Reading an antibody interface on a DUF2098 protein

The target is a DUF2098 domain-containing protein. Its site combines largely hydrophobic strands with neighbouring loops, one of them acidic.

Target sequence: MMTEQEKKQKKKKEGVKVTVKYDFIPELIGKLVAVEVDGKDDFLSGMIIDNSTFWIKFQDVNGRIVYLNKAYLKSIIPLK

Starting antibody Fv: VH: QVQLQESGPGLVKPSQTLSLTCSFSGFSRSVKSYRFGWIRQPSGKGLEWLAYISKSDRKYYNPSLKSRLTISKDTSKNQVSLKITSVTAADTAVYFCARARHRFFDYWGQGTLVTVSS VL: DIQMTQSTSSLSASVGDRVTITCRASQRLFGLLAWYQQKPGKAVKLLIYYASYLQSGVPSRFSGSGSGTDYTLTISSLQQEDFATYFCQQQLSYPLTFGQGTKLEIK

Computed backbone of the complex, before any changes:
């Protein structure tokens, strides 16, 4: 018979010791990137300025602000 | 395996139209699925980008040739083509077609020489 | 238009040497630069894209670096098959433009 305390400790141990990343955009904030967007023929280049649940605030190389919907991003490649 | 092969007239007289084709083979998909460019190199000189065609058939041209250029895809023949109108001796060069990934060219043909001479 | 300058038109080196080829842009590229190798009688070969990303199938002795307006291609230990002409190309804006080339010759 597995006690309720043993079940709680196992669950707590798993929850506390495991960190799963659900969003990698925070580590790219402030970085220059090349971005492929679904439905666009060409890539966008610029800087990721801020991040929300569904949107990235992006400043292109000409200084224009664009809000990119995460659902339509195919790839993000860091630039130097 | 993967191959782009240019085909052109070899010799063209001044004021005529230069027509080039690029055959595309050894890829898993047709020319419709890829991006292409044309680049030329005069003898002993550097490379000059001429034209680019996207997956959705959007076209970009080098403005230094002042609208003399036409790039197109022919999906039925699996080819890309370039036309240059009103040629002069300055258009004598080796002409390359290349597959593009965005704004760089990852596979090139071996080139075809075109000479513009009276 | 973005002018690309390769100040060295020809460079002599021996097998085993470390070779560096430079390329300067007339404006900042943000790492949007490619390197190509051209040999007589062969198709032009892509080596590097986005300044530092190695194309699949290219030997690891090739590397790219740089930022802003100044970029370099490095061959860490020159091989016999590396004698060729090398071109840089800016990926930032149309018209796409190339450097004039640097010919790497055997010493």

All structures and binding effects here are computed, not measured. The binder's heavy and light chains carry the prefixes H: and L:, and unprefixed residues are the target's. Numbering is sequential along each chain, rather than by an antibody scheme.

Initially, H:R35, H:S54 and H:S56 hydrogen-bond to D41 in the acidic loop, while CDR-H3 meets F43. The light chain lays the aromatic rings of L:F30, L:Y50 and L:Y53 against the hydrophobic surface.

Do S to K at position H:54 and F to P at L:30 bring a gain in affinity?

Result: No, predicted affinity falls. The lysine forms a salt bridge with D42 but gives up serine's hydrogen bond to D41. Proline still touches L32 and V61, though it offers less surface than phenylalanine. Either change could be responsible.

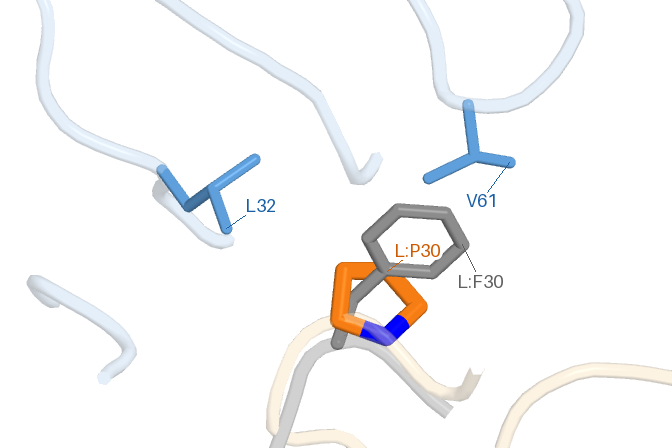
F to P at L:30 beside L32 and V61, with the old side chain gray, the new orange and target residues blue. Dashes in these pictures mark polar contacts in a single prediction; the text goes by what most predictions agree on, which may be fewer bonds.

With S to R at H:54 and Y to H at L:53, does the binder hold on any differently?

Result: Yes, its predicted hold is far weaker. No reliable bound structure emerges, so the new contacts are unknown. At stake are serine's bond to D41 and tyrosine's dual role, covering I77 and hydrogen-bonding to the P78 backbone.

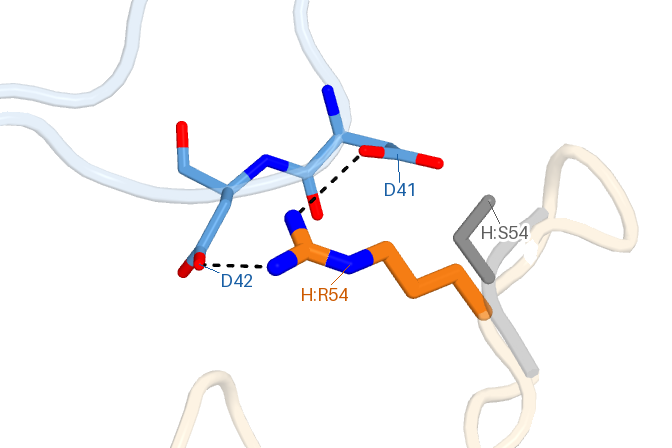
S to R at H:54, near D41 and D42.

Do S to R at H:54 and Y to I at L:50 hurt binding?

Result: Yes, modelled binding suffers. The binder's placement is uncertain, but the original CDR-L2 tyrosine spans A34, I77 and L79, a patch that isoleucine may be too short to cover.

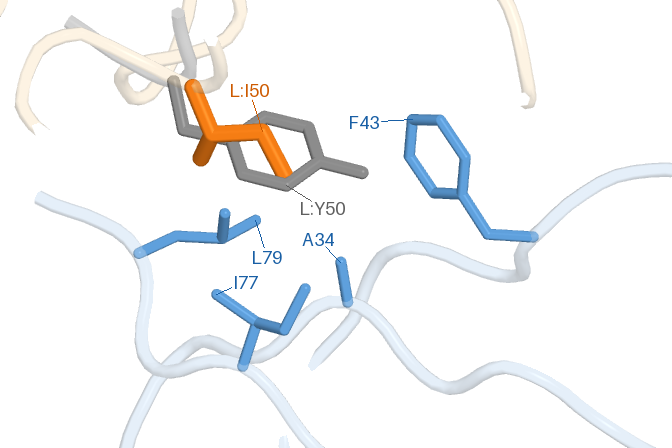
Y to I at L:50, with A34, F43, I77 and L79.

Is R to W at L:28 with Y to W at L:53 a gain-of-affinity pairing?

Result: No, predicted affinity drops sharply, and the model settles on no dependable complex. The arginine only grazes the target's L32, so suspicion falls more on replacing L:Y53, whose hydroxyl tryptophan lacks.

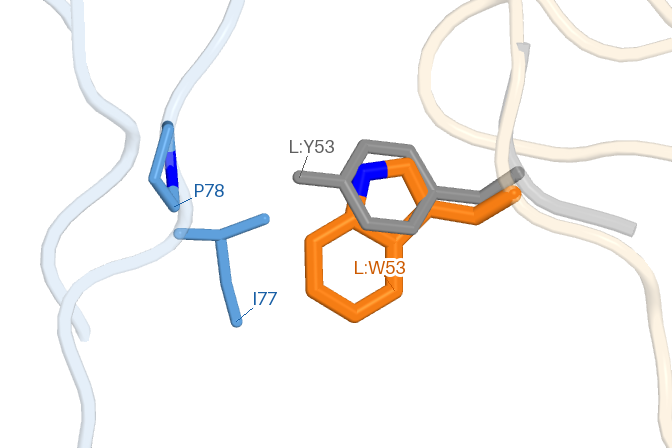
Y to W at L:53, beside I77 and P78.

If we swap in S to K at H:56 and H to R at H:102, does the hold change?

Result: Yes, the binder is predicted to lose hold. Arginine gains a salt bridge with E36 and stays against F43. Lysine reaches the G39 backbone but loses serine's hydrogen bonding to D41, which may outweigh the new charge pair.

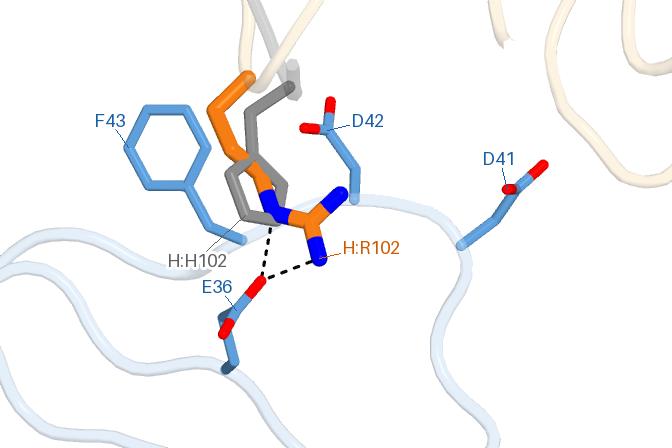
H to R at H:102, with E36, D41, D42 and F43.

Do G to Q at L:31 and S to T at L:52 hurt binding?

Result: No, they help predicted binding, and both are carried forward in the best design so far. Where glycine has no lasting contact, glutamine in CDR-L1 rests on L79 and hydrogen-bonds to the K80 backbone. Threonine loosens the contact with K80, and L:L32 leaves L79, so glutamine is the likelier contributor, though it is not tested alone.

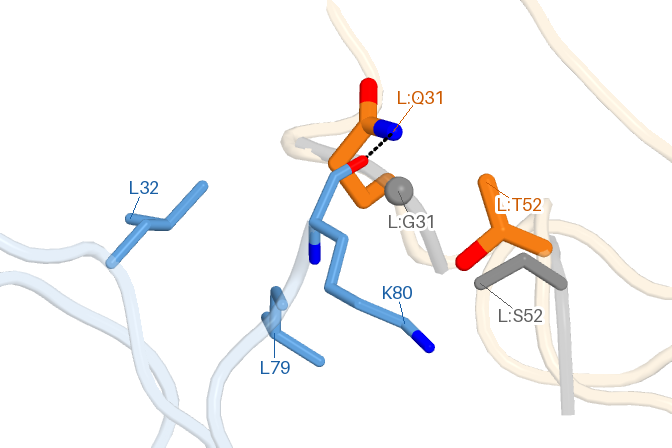
G to Q at L:31 and S to T at L:52, with L32, L79 and K80.

Do H to R at H:102 and T to Q at L:52 raise this new design's affinity?

Result: No, they reduce computed affinity. Arginine again pairs with E36 and lies against F43, now also reaching I77, while glutamine bonds to the L79 backbone. These apparently useful contacts do not explain the decline.

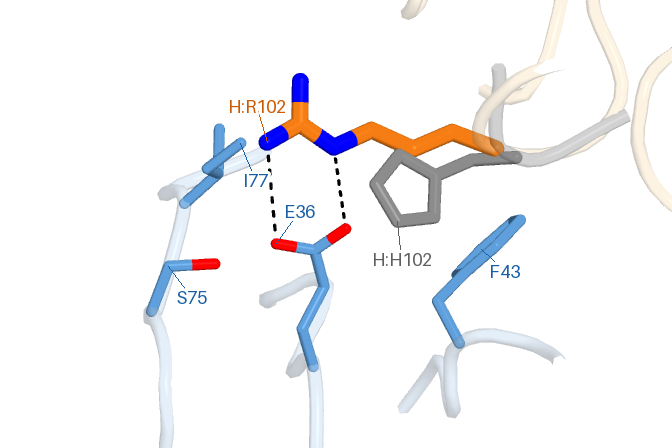
H to R at H:102, among E36, F43, S75 and I77.

With S to H at H:56 and T to W at L:52, is the grip any different?

Result: Yes, the modelled grip weakens. Histidine preserves the hydrogen bonding to D41, and tryptophan leans on K80. No lost contact accounts for this, although both changes put rings where small side chains sit.

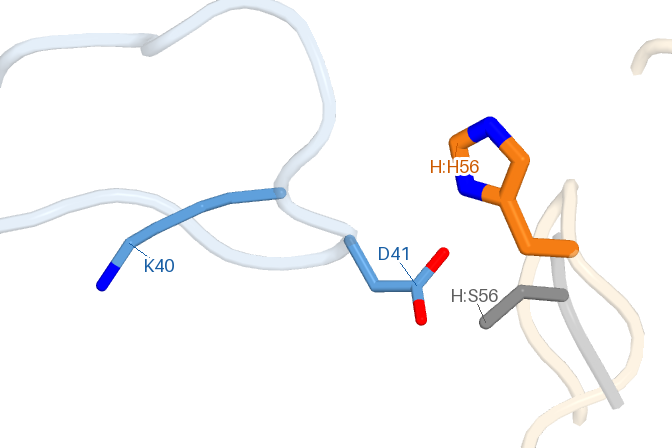
S to H at H:56, beside K40 and D41.

Do S to K at H:33 and K to R at H:55 harm binding?

Result: No, predicted binding is essentially unchanged, and neither is kept. Position H:33 has no stable contact either way. The arginine's backbone bonds to D41, but its positive charge lies near K74, perhaps cancelling the benefit.

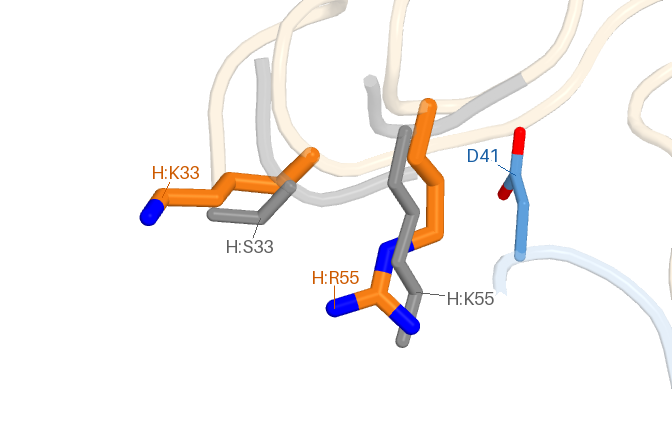
K to R at H:55 and S to K at H:33, shown with D41.

Does affinity rise with Y to M at H:34 and Q to Y at L:31?

Result: No, computed affinity stays about level, so the best design so far stands. Neither residue at H:34 engages the target steadily. Tyrosine at L:31 exchanges the K80 backbone bond for broader packing across L32, L79 and K80, plausibly an even trade.

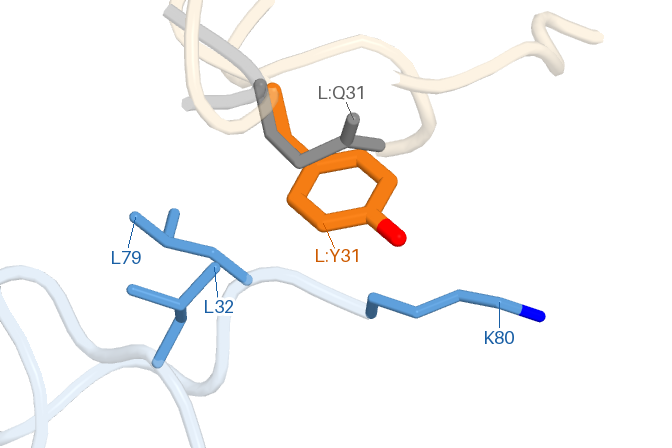
Q to Y at L:31, with L32, L79 and K80.

If we introduce F to M at L:30 and Y to R at L:50, does the binder hold on differently?

Result: Yes, its predicted hold is much poorer. The variant cannot be placed with confidence. Both changes remove rings from hydrophobic patches, and burying arginine's charge against A34, I77 and L79 would probably be costly.

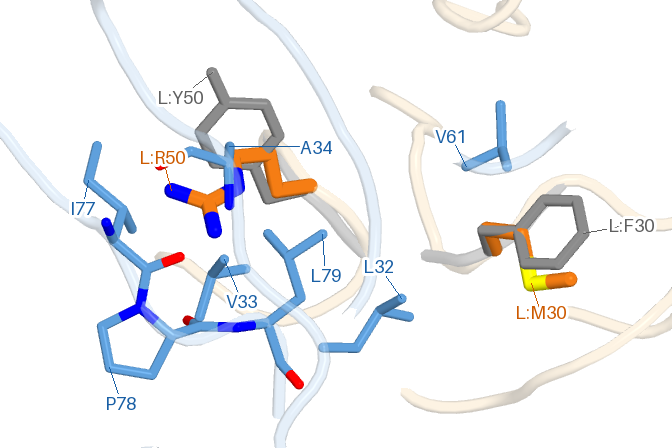
F to M at L:30 and Y to R at L:50, overlaid on the earlier design's pose near L32, A34, V61, I77 and L79.

Do F to Y at L:30 and Y to R at L:53 hurt binding?

Result: Yes, modelled binding suffers badly. The new tyrosine still covers L32 and V61. Arginine keeps the P78 backbone bond but loses the packing against I77, and L:Y50 slips off A34. This suggests that the hydrogen bond alone is not enough at L:53.

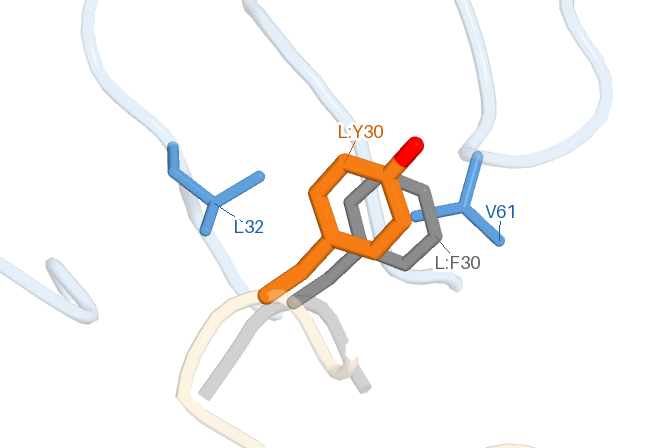
F to Y at L:30, beside L32 and V61.

Is S to H at H:56 with Y to F at L:53 a gain-of-affinity combination?

Result: No, it lowers predicted affinity. Phenylalanine keeps I77 but, lacking a hydroxyl, loses the P78 bond, and L:Y50 again leaves A34. The ring alone may not suffice either. However, H:56 also loses its backbone bond to D41, even as histidine's side chain and H:R58 contact that aspartate.

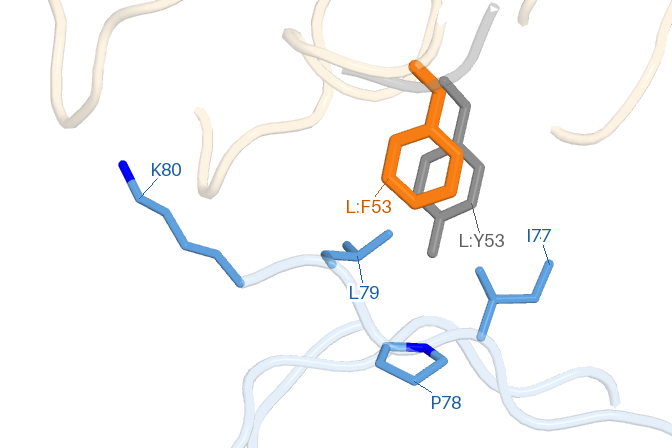
Y to F at L:53, with I77, P78, L79 and K80.

With R to S at H:35 and Y to I at L:50, does the hold differ?

Result: Yes, the computed hold weakens greatly. The short serine loses arginine's bond to the D41 backbone, and isoleucine touches F43 instead of A34, I77 and L79. A new bond from H:Y52 to D42 apparently cannot compensate.

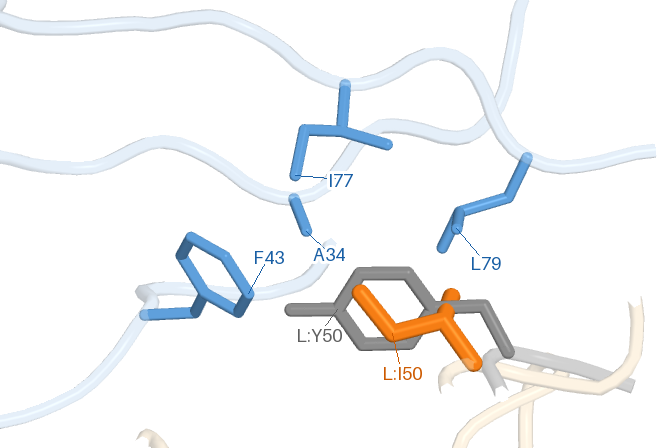
Y to I at L:50, among A34, F43, I77 and L79.

Do H to D at H:102 and R to K at H:103 hurt binding?

Result: No, predicted binding improves, and both join the best design so far. Aspartate stays against F43 but leaves E36, while lysine gives up arginine's D42 salt bridge and F43 packing. These CDR-H3 contacts show only losses and leave the gain unexplained.

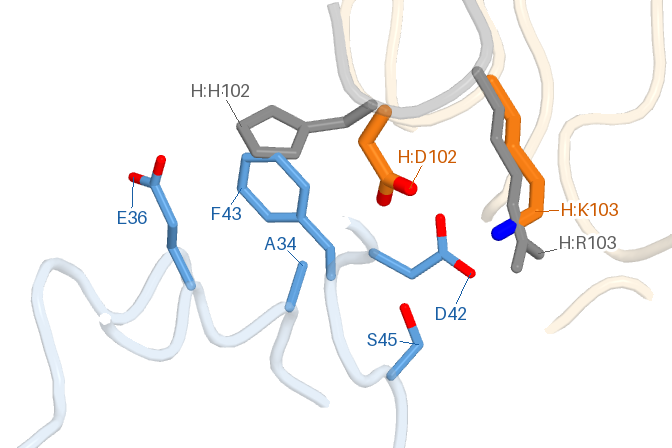
H to D at H:102 and R to K at H:103, near E36, D42 and F43.

Do S to K at H:56 and Y to V at L:53 increase affinity?

Result: No, predicted affinity falls steeply. Lysine lies against G39 and D41, keeping the backbone bond to D41 but not the side-chain one. Valine makes none of tyrosine's contacts, which by now span I77, P78 and K80, and L:F30 parts from the target's L32. Both halves of the interface appear to suffer.

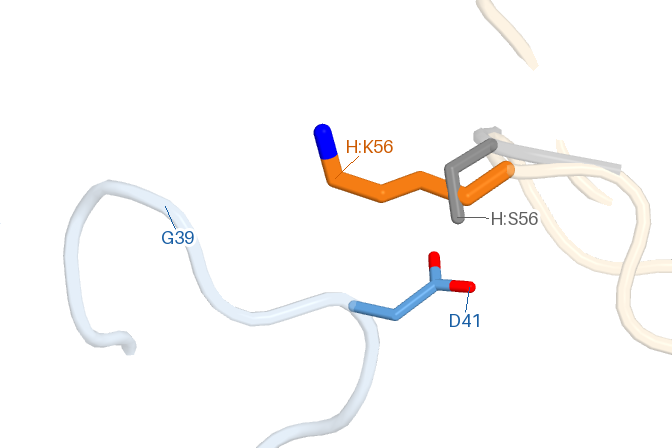
S to K at H:56, beside G39 and D41.

If we swap in L to N at L:32 and Y to R at L:94, does the binder hold on any differently?

Result: Yes, it is predicted to hold on better, and both changes are kept. Asparagine hydrogen-bonds to the polar S45, which leucine merely touches. Arginine in CDR-L3 turns a glancing contact with D42 into a salt bridge. Meanwhile H:S56 loses its backbone bond to D41, and H:D102 gains a bond to the F43 backbone while nearing D42, a repulsion the arginine may soften.

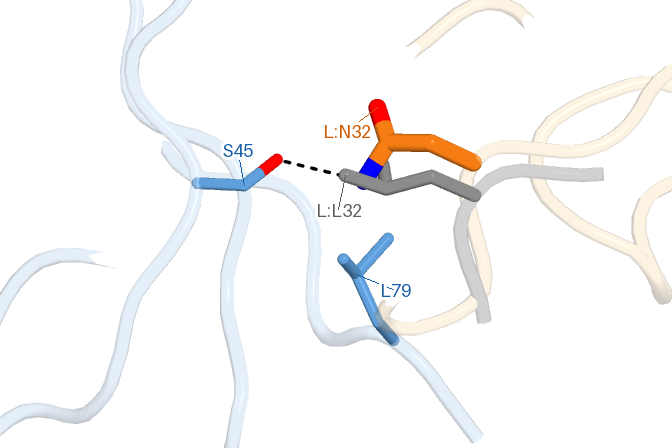
L to N at L:32, with S45 and L79.

The best design overall carries L:Q31, L:T52, H:D102, H:K103, L:N32 and L:R94. Its interface is confidently modelled, and its predicted binding is far better than at the start.

Final sequence: VH: QVQLQESGPGLVKPSQTLSLTCSFSGFSRSVKSYRFGWIRQPSGKGLEWLAYISKSDRKYYNPSLKSRLTISKDTSKNQVSLKITSVTAADTAVYFCARARDKFFDYWGQGTLVTVSS VL: DIQMTQSTSSLSASVGDRVTITCRASQRLFQNLAWYQQKPGKAVKLLIYYATYLQSGVPSRFSGSGSGTDYTLTISSLQQEDFATYFCQQQLSRPLTFGQGTKLEIK

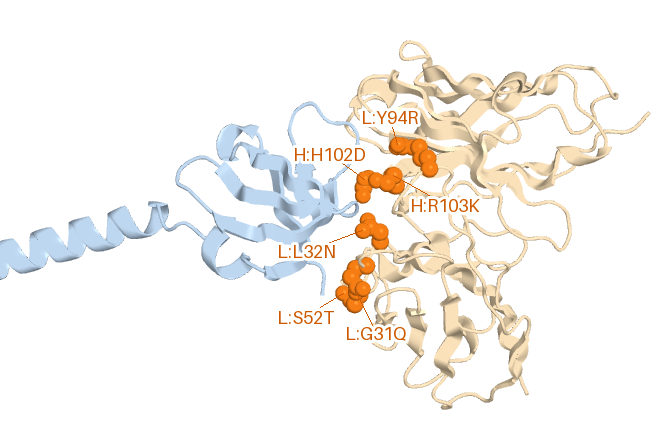
The final complex, with the target pale blue, the binder pale orange and side chains that differ from the start as orange spheres.

On the target's hydrophobic surface, the predictions favor aromatic rings: phenylalanine at L:30 and tyrosines at L:50 and L:53, the last supplying both packing and a hydroxyl for the P78 backbone. Beside them, they favor glutamine or tyrosine at L:31 to reach L79, and asparagine at L:32 facing S45.

At the acidic loop, they favor a hydrogen-bond network around D41 from H:R35 and the small serines at H:54 and H:56, joined in the final model by H:Y60 and a salt bridge from H:R58. Arginine at L:94 pairs with D42, while aspartate at H:102, introduced with lysine at H:103, meets F43.

The predictions discourage replacing those light-chain rings, enlarging the two serines, or placing arginine at H:102 despite its salt bridge. Because every variant pairs two changes, these preferences for single positions remain inferences.